# Editing a minibinder against a DUF3145 domain-containing protein

The target, a DUF3145 domain-containing protein from Streptosporangiaceae, or possibly one domain of it: MQETRTYLIRPEDGPEWIPIHARDLARVLTPDGWEASLVDGWGDHRIRVRDADVSFSAEDVGWQVSIEGDLPANVADDLVDVVTRQITAHAGLSAVWVLLSK

Our starting binder, 91 residues long: GKKYKYVYFEAKSLEQLKEIIKEIKKILGGDSVEFKTSKPYSKKDIEAKEKEENPKFQQFLNIKDLTEEEEKKIAELLEKNNLEYHFLDFN

A model of the two together, with the target as the first chain:
């Protein structure tokens, strides 16, 4: 059974987001401390974590994160939270995440 | 500062995505509304999504000065089409 959860990682203040240069995508968007591998597919960056694929897409309002596969909701939230903190550290701006759909 | 209201929704096809955007534009009065959409899907993304059993075509719309009446009409449109959606506020 495959489920899809979609999140937005956005700046806490304002609608603008900070671009991540292509050379930095893997470092910033791959959650530190998680076993992940690069995979092909849709999105600007895509990784596999356990039995789920995680796609990251740049949007004007932030980073859209789609998690496809069998990953418990609390684990998916934790993954997105780690990446959100990495984006905050990279950009020097406070970022937050919002669940958009399940 | 300027307040931003975003509508997020998930269409089931590119055709439906375009149709829904048209209807939202009519609700907002067409020419008078600042209206920003997500960047277009690339050919690569479309090809990858079309291989999925139940593809989702996500869309963000940035709507300036959305009224409560307009928000209600947009929600009704999206519910009529059985689409997942979310209204987002930014400070």
């Amino acid at each position: 059974m495959q489920e899809t959860r979609t999140y937005l990682i956005r700046p806490e203040d304002g609608p603008e987001w900070i671009p991540i240069h292509a050379r930095d995508l893997a470092r910033v968007l791959t959650p530190d401390g998680w076993e992940a591998s690069l995979v092909d597919g849709w999105g600007d960056h895509r990784i596999r974590v356990r039995d789920a694929d995680v796609s990251f897409s740049a949007e004007d309002v932030g980073w859209q994160v789609s998690i496809e596969g069998d990953l418990p909701a609390n684990v998916a939230d934790d993954l997105v939270d780690v990446v959100t903190r990495q984006i905050t550290a990279h950009a020097g701006l406070s970022a937050v995440w919002v669940l958009l759909s399940k | 500062g300027k307040k931003y209201k975003y509508v997020y929704f998930e269409a089931k096809s590119l055709e439906q995505l375009k149709e829904i955007i048209k209807e939202i534009k009519k609700i907002l009065g067409g020419d008078s509304v600042e209206f920003k959409t997500s960047k277009p899907y690339s050919k690569k993304d479309i090809e990858a999504k079309e291989k999925e059993e139940n593809p989702k075509f996500q869309q963000f719309l940035n709507i300036k000065d959305l009224t409560e009446e307009e928000e209600k009409k947009i929600a009704e449109l999206l519910e009529k089409n059985n689409l997942e959606y979310h209204f987002l506020d930014f400070n």

The site is a set of target strands carrying Thr6, Arg10, Glu59, Gln64, Glu68 and Leu100, with loops contributing Pro15, Trp42 and Val61. The binder meets it with three strands, its second helix and nearby loops.

Every structure here is computed, and every gain, loss or tie is an estimate rather than a measurement. Each round edits the best design so far, which we call the template, and only an improvement replaces it.

1. We begin with D45L+E52A. Binder Asp45, on the second helix, rests against target Trp42 and hydrogen-bonds to the Gly43 backbone; binder Glu52, in a loop, hydrogen-bonds to that same tryptophan. In this variant, the binder's predicted hold on the target is far weaker. The complex cannot be modelled reliably, so we have no new contacts to inspect. Leucine's inability to form a side-chain hydrogen bond may matter, but either edit could be responsible.

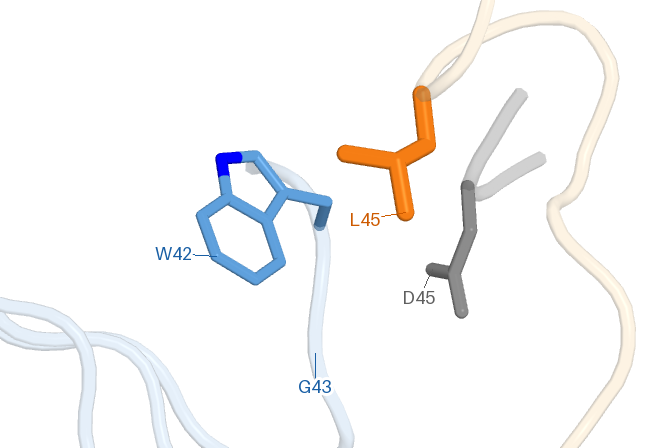
D45L beside target Trp42 and Gly43, with the old side chain in gray, the new in orange and target residues in blue. Throughout, dashed lines are the polar contacts of just the one model drawn; the text goes by what most predictions agree on, which may be fewer bonds.

2. Next comes V33L+F35M, at two binder loop positions with no lasting target contact. The variant is predicted to keep about the same affinity, so the template stays. Neither new side chain engages the target, which probably explains the tie.

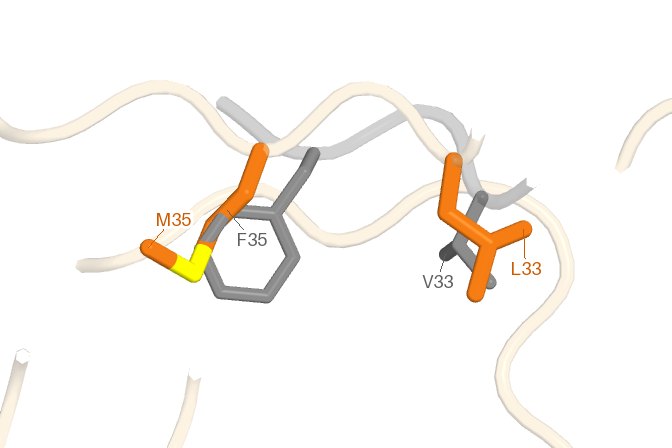
V33L+F35M, with no target residue near enough to draw.

3. Y8R+K56R changes binder Tyr8, which lies on the first strand against target Thr6 and Leu100, and binder Lys56, which touches target Thr4. The computed consequence is weakened binding. Both arginines keep those partners, and Arg8 adds a hydrogen bond to target Gln64. However, binder Ser38 loses its bond to target Glu59 and binder Phe60 leaves target Leu8, suggesting a disturbed fit.

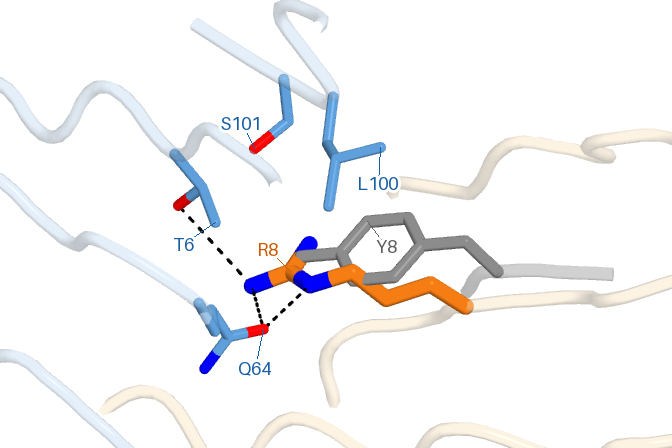
Y8R among target Thr6, Gln64, Leu100 and Ser101.

4. D45S+L88V revisits binder Asp45, beside target Trp42 and Gly43, and shortens binder Leu88, which leans on target Leu100 from the third strand. On assessment, the binder is predicted to underperform the template. Ser45 keeps the aspartate's contacts, while Val88 only grazes target Arg10 and Leu100. Thinner packing or the missing charge could be the cost.

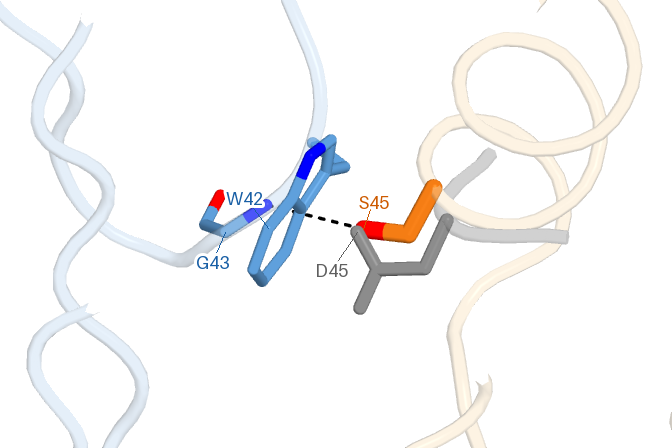
D45S beside target Trp42 and Gly43.

5. Now take Q58F+D89E. Binder Gln58, on the second strand, touches target Gln64, and binder Asp89, on the third, just brushes target Arg10. The modelled hold on the target is stronger, and this becomes the template. Phe58 spreads across target Trp42, Glu59 and Gln64, while the Glu89 backbone hydrogen-bonds to target Arg10. The ring plausibly covers surface that glutamine leaves open, though both edits may contribute.

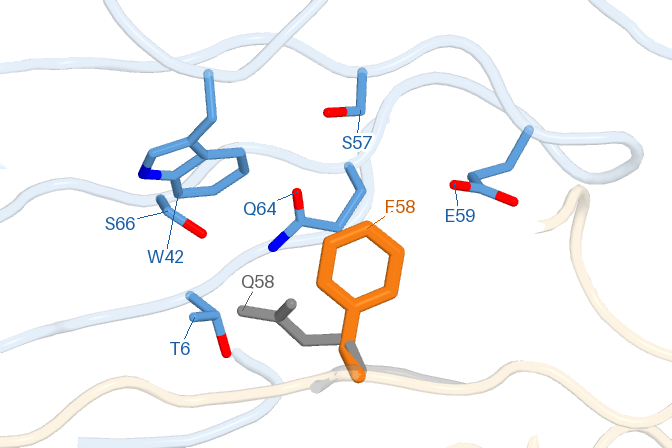
Q58F amid target residues including Trp42, Glu59 and Gln64.

6. K36V+F58Q replaces binder Lys36, which has no steady partner, and returns Phe58, lying across target Trp42, Glu59 and Gln64, to glutamine. The variant loses predicted affinity. Gln58 hydrogen-bonds to target Ser66 but packs only against Gln64, and Val36 scarcely reaches target Asp60. This points to the ring's value without isolating it.

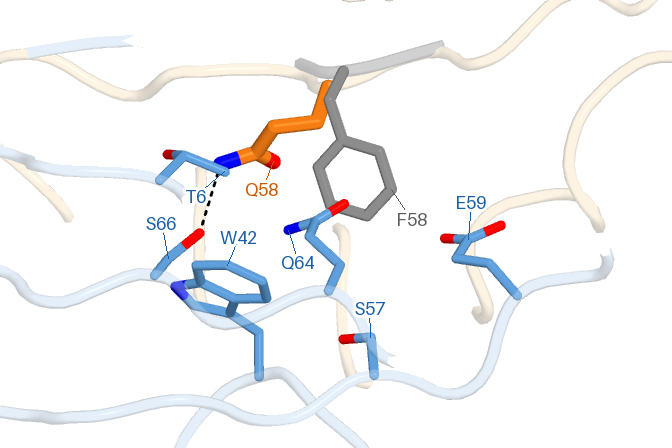
F58Q amid target residues including Trp42, Gln64 and Ser66.

7. F58Y+N91Q adds a hydroxyl to that same ring and lengthens the binder's terminal Asn91, which skims target Asp13, Gly14 and Pro15. The expected consequence is preserved binding, and we keep the template. Tyr58 gives up target Trp42 but stays against Glu59 and Gln64, hydrogen-bonding to the glutamate. Binder Gln91 remains peripheral. Either aromatic ring seems to suit position 58.

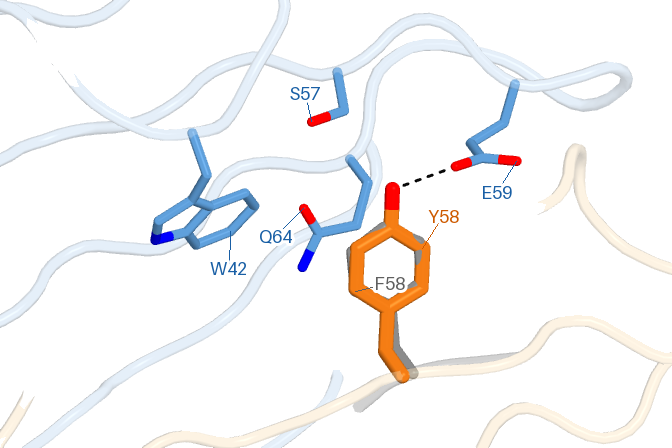
F58Y with target Trp42, Ser57, Glu59 and Gln64.

8. E52S+F58P alters two binder neighbours of target Trp42: Glu52, which hydrogen-bonds to it, and Phe58, which lies against it. In the prediction, this binder falls short of the template. Ser52 has no stable contact, and Pro58 reaches only target Gln64. Proline covers less surface and tends to distort strands, either of which could hurt.

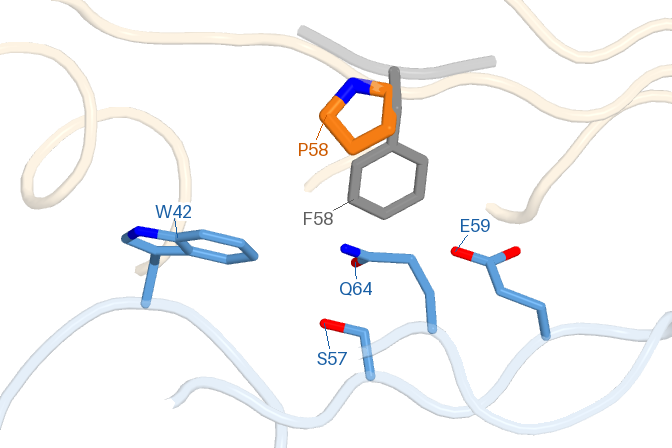
F58P with target Trp42, Ser57, Glu59 and Gln64.

9. Consider K49L+E52K. Binder Lys49 rests on target Trp42 from the second helix, while binder Glu52 bonds to that tryptophan but sits near the target's equally negative Glu68. The computed hold is stronger, and both edits enter the template. Leu49 stays on the tryptophan, and Lys52 forms a salt bridge with target Glu68, despite the nearby positive Arg46. Turning repulsion into attraction probably helps, as may leucine's fully nonpolar side chain.

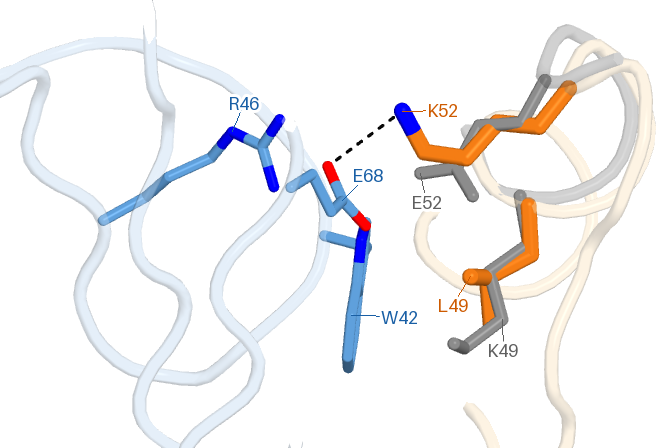
K49L+E52K with target Trp42, Arg46 and Glu68.

10. L49K+F58P restores lysine where binder Leu49 meets target Trp42, and replaces binder Phe58, now touching target Trp42, Ser57, Glu59 and Gln64. The predicted result is greatly weakened binding. Lys49 still reaches the tryptophan, but Pro58 again keeps only target Gln64. Every pair that removes the ring has fared worse, so its loss is the likelier cause.

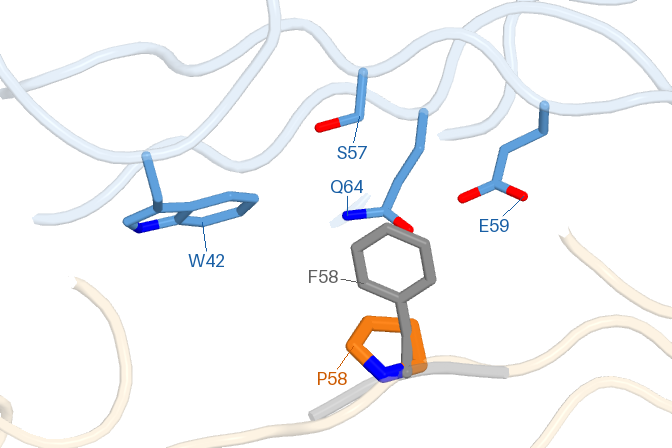
F58P facing target Trp42, Ser57, Glu59 and Gln64.

11. P40E+E53A takes us into the binder's loops, where Pro40 has no regular partner and Glu53 grazes target Met1. This binder is computed to outperform the template and takes its place. Neither new residue holds a target contact, so the explanation is uncertain. The loop may settle differently: binder Ser38 gains contacts with target Asp60, and binder Lys39 trades a salt bridge with target Asp44 for a backbone hydrogen bond to target Glu59.

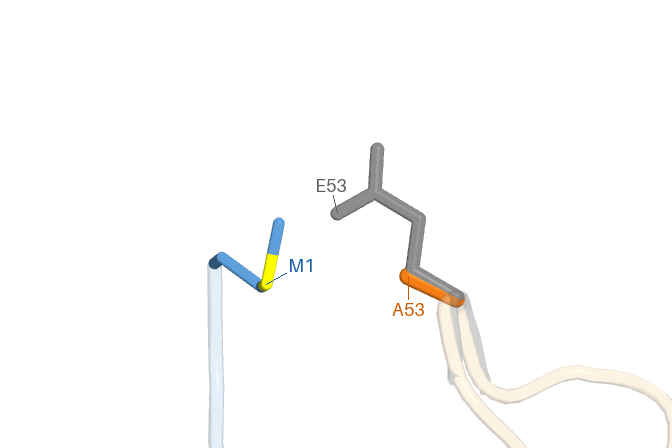
E53A near target Met1.

12. In T37I+H86V, binder Thr37 has no steady contact, while His86, on the third strand, lies against target Leu100 and hydrogen-bonds to its backbone. The variant's predicted hold is much weaker. Ile37 finds no partner, and Val86 keeps the packing without the bond. Binder Lys39 also loses its backbone bond to target Glu59, so the damage may come from both places.

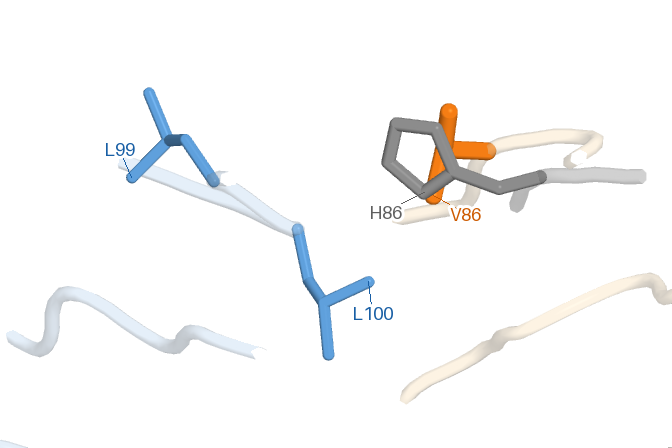
H86V beside target Leu99 and Leu100.

13. A53P+H86V pairs the same edit beside target Leu100 with one at binder Ala53, which lacks a lasting contact. The variant is expected to lose affinity. Pro53 stays unengaged, and Val86 again touches the leucine without bonding to its backbone, making that bond a recurring suspect.

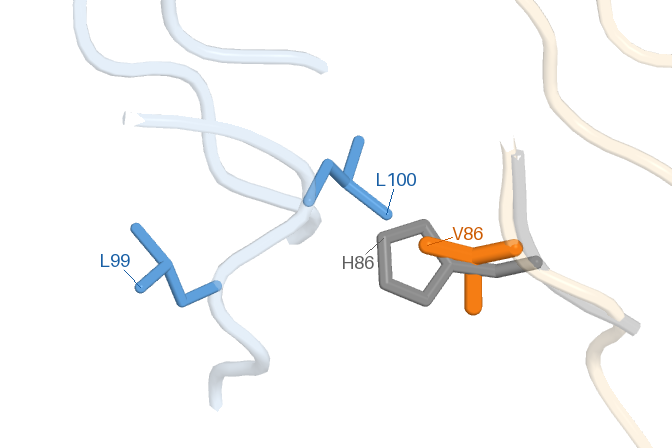
H86V with target Leu99 and Leu100.

14. E34K+H86V changes that histidine at target Leu100 alongside binder Glu34, another loop residue without a steady partner. The modelled consequence is weakened binding. Lys34 gains no contact, and Val86 offers only packing. Three different pairings now suggest that histidine's hydrogen bond matters, although valine is never tested alone.

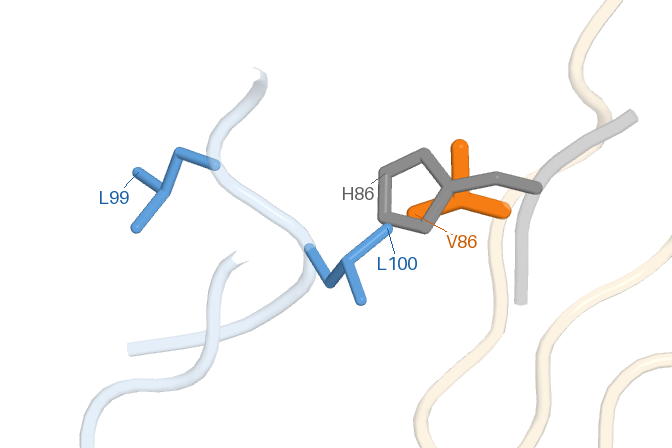
H86V next to target Leu99 and Leu100.

15. We turn to E10L+F90N. Binder Glu10 hydrogen-bonds to target Thr6 and Ser101, and binder Phe90 covers target Arg10, Gly14, Pro15 and Val61. The variant is predicted to fall far below the template. Leu10 merely skims target Ser101, and Asn90 hardly reaches target Pro15. Both swaps look mismatched: a nonpolar side chain facing hydroxyl groups, and a small polar one where a broad ring fitted.

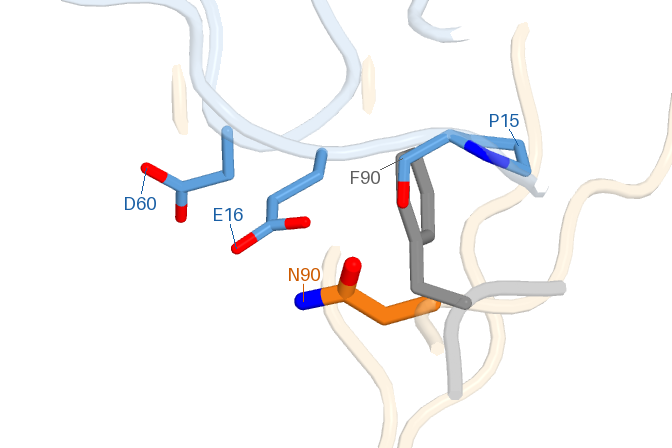
F90N with target Pro15, Glu16 and Asp60, the old binder overlaid on the new pose.

16. Y8W+K39I changes binder Tyr8, which bonds to target Gln64 and touches Leu100, and binder Lys39, which bonds to target Ser57 and, through its backbone, Glu59. The computed hold is far weaker. Trp8 keeps tyrosine's contacts and adds target Thr6 and Ser101, while Ile39 rests on target Glu59 without either hydrogen bond. Those lost bonds, or the strain of fitting a larger ring, may explain the drop.

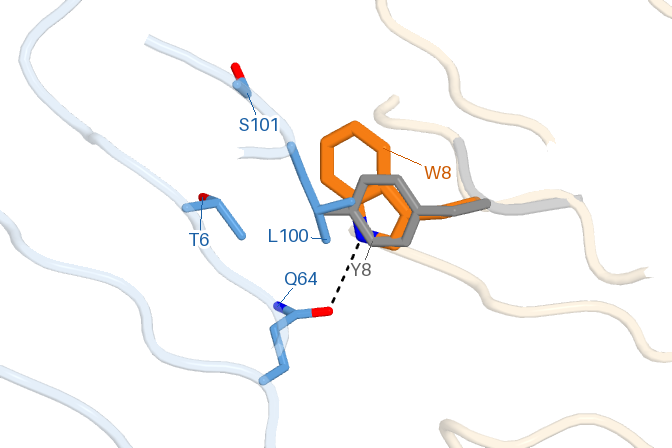
Y8W among target Thr6, Gln64, Leu100 and Ser101.

The best design is therefore the template from round 11, carrying P40E+K49L+E52K+E53A+Q58F+D89E. Its interface is modelled with confidence, and it is predicted to bind far better than the starting binder.

Its sequence: GKKYKYVYFEAKSLEQLKEIIKEIKKILGGDSVEFKTSKEYSKKDIEALEKKANPKFFQFLNIKDLTEEEEKKIAELLEKNNLEYHFLEFN

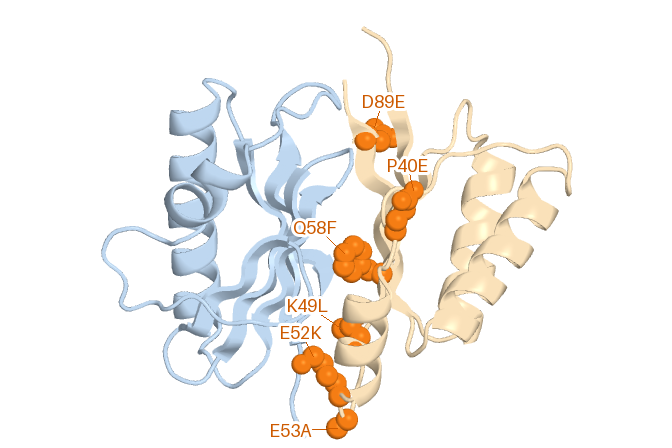
The final complex, with the target in pale blue, the binder in pale orange and side chains that differ from the start as orange spheres.

So what does this target want? The predictions favor aromatic rings on the binder's strands: phenylalanine or tyrosine at 58 over target Glu59 and Gln64, Phe90 by target Pro15, and Tyr8 by target Leu100. Binder Phe60 also packs broadly, though it is never edited. Around target Trp42, they favor keeping binder Asp45 and pairing a nonpolar Leu49 with a positive Lys52 facing target Glu68.

They also favor polar binder residues where the target offers hydrogen bonds: Glu10 for target Thr6 and Ser101, His86 for the target's Leu100 backbone, and Ser38 and Lys39 around target Glu59. Binder Glu40 and Ala53 appear to help indirectly, as a pair.

Because the edits come in pairs, advice on any single position remains an inference. With that caution, the predictions argue against proline or glutamine at binder position 58, arginine or tryptophan at 8, smaller side chains at 88 and 90, and nonpolar replacements for the hydrogen-bonding residues at 10, 39, 45 and 86.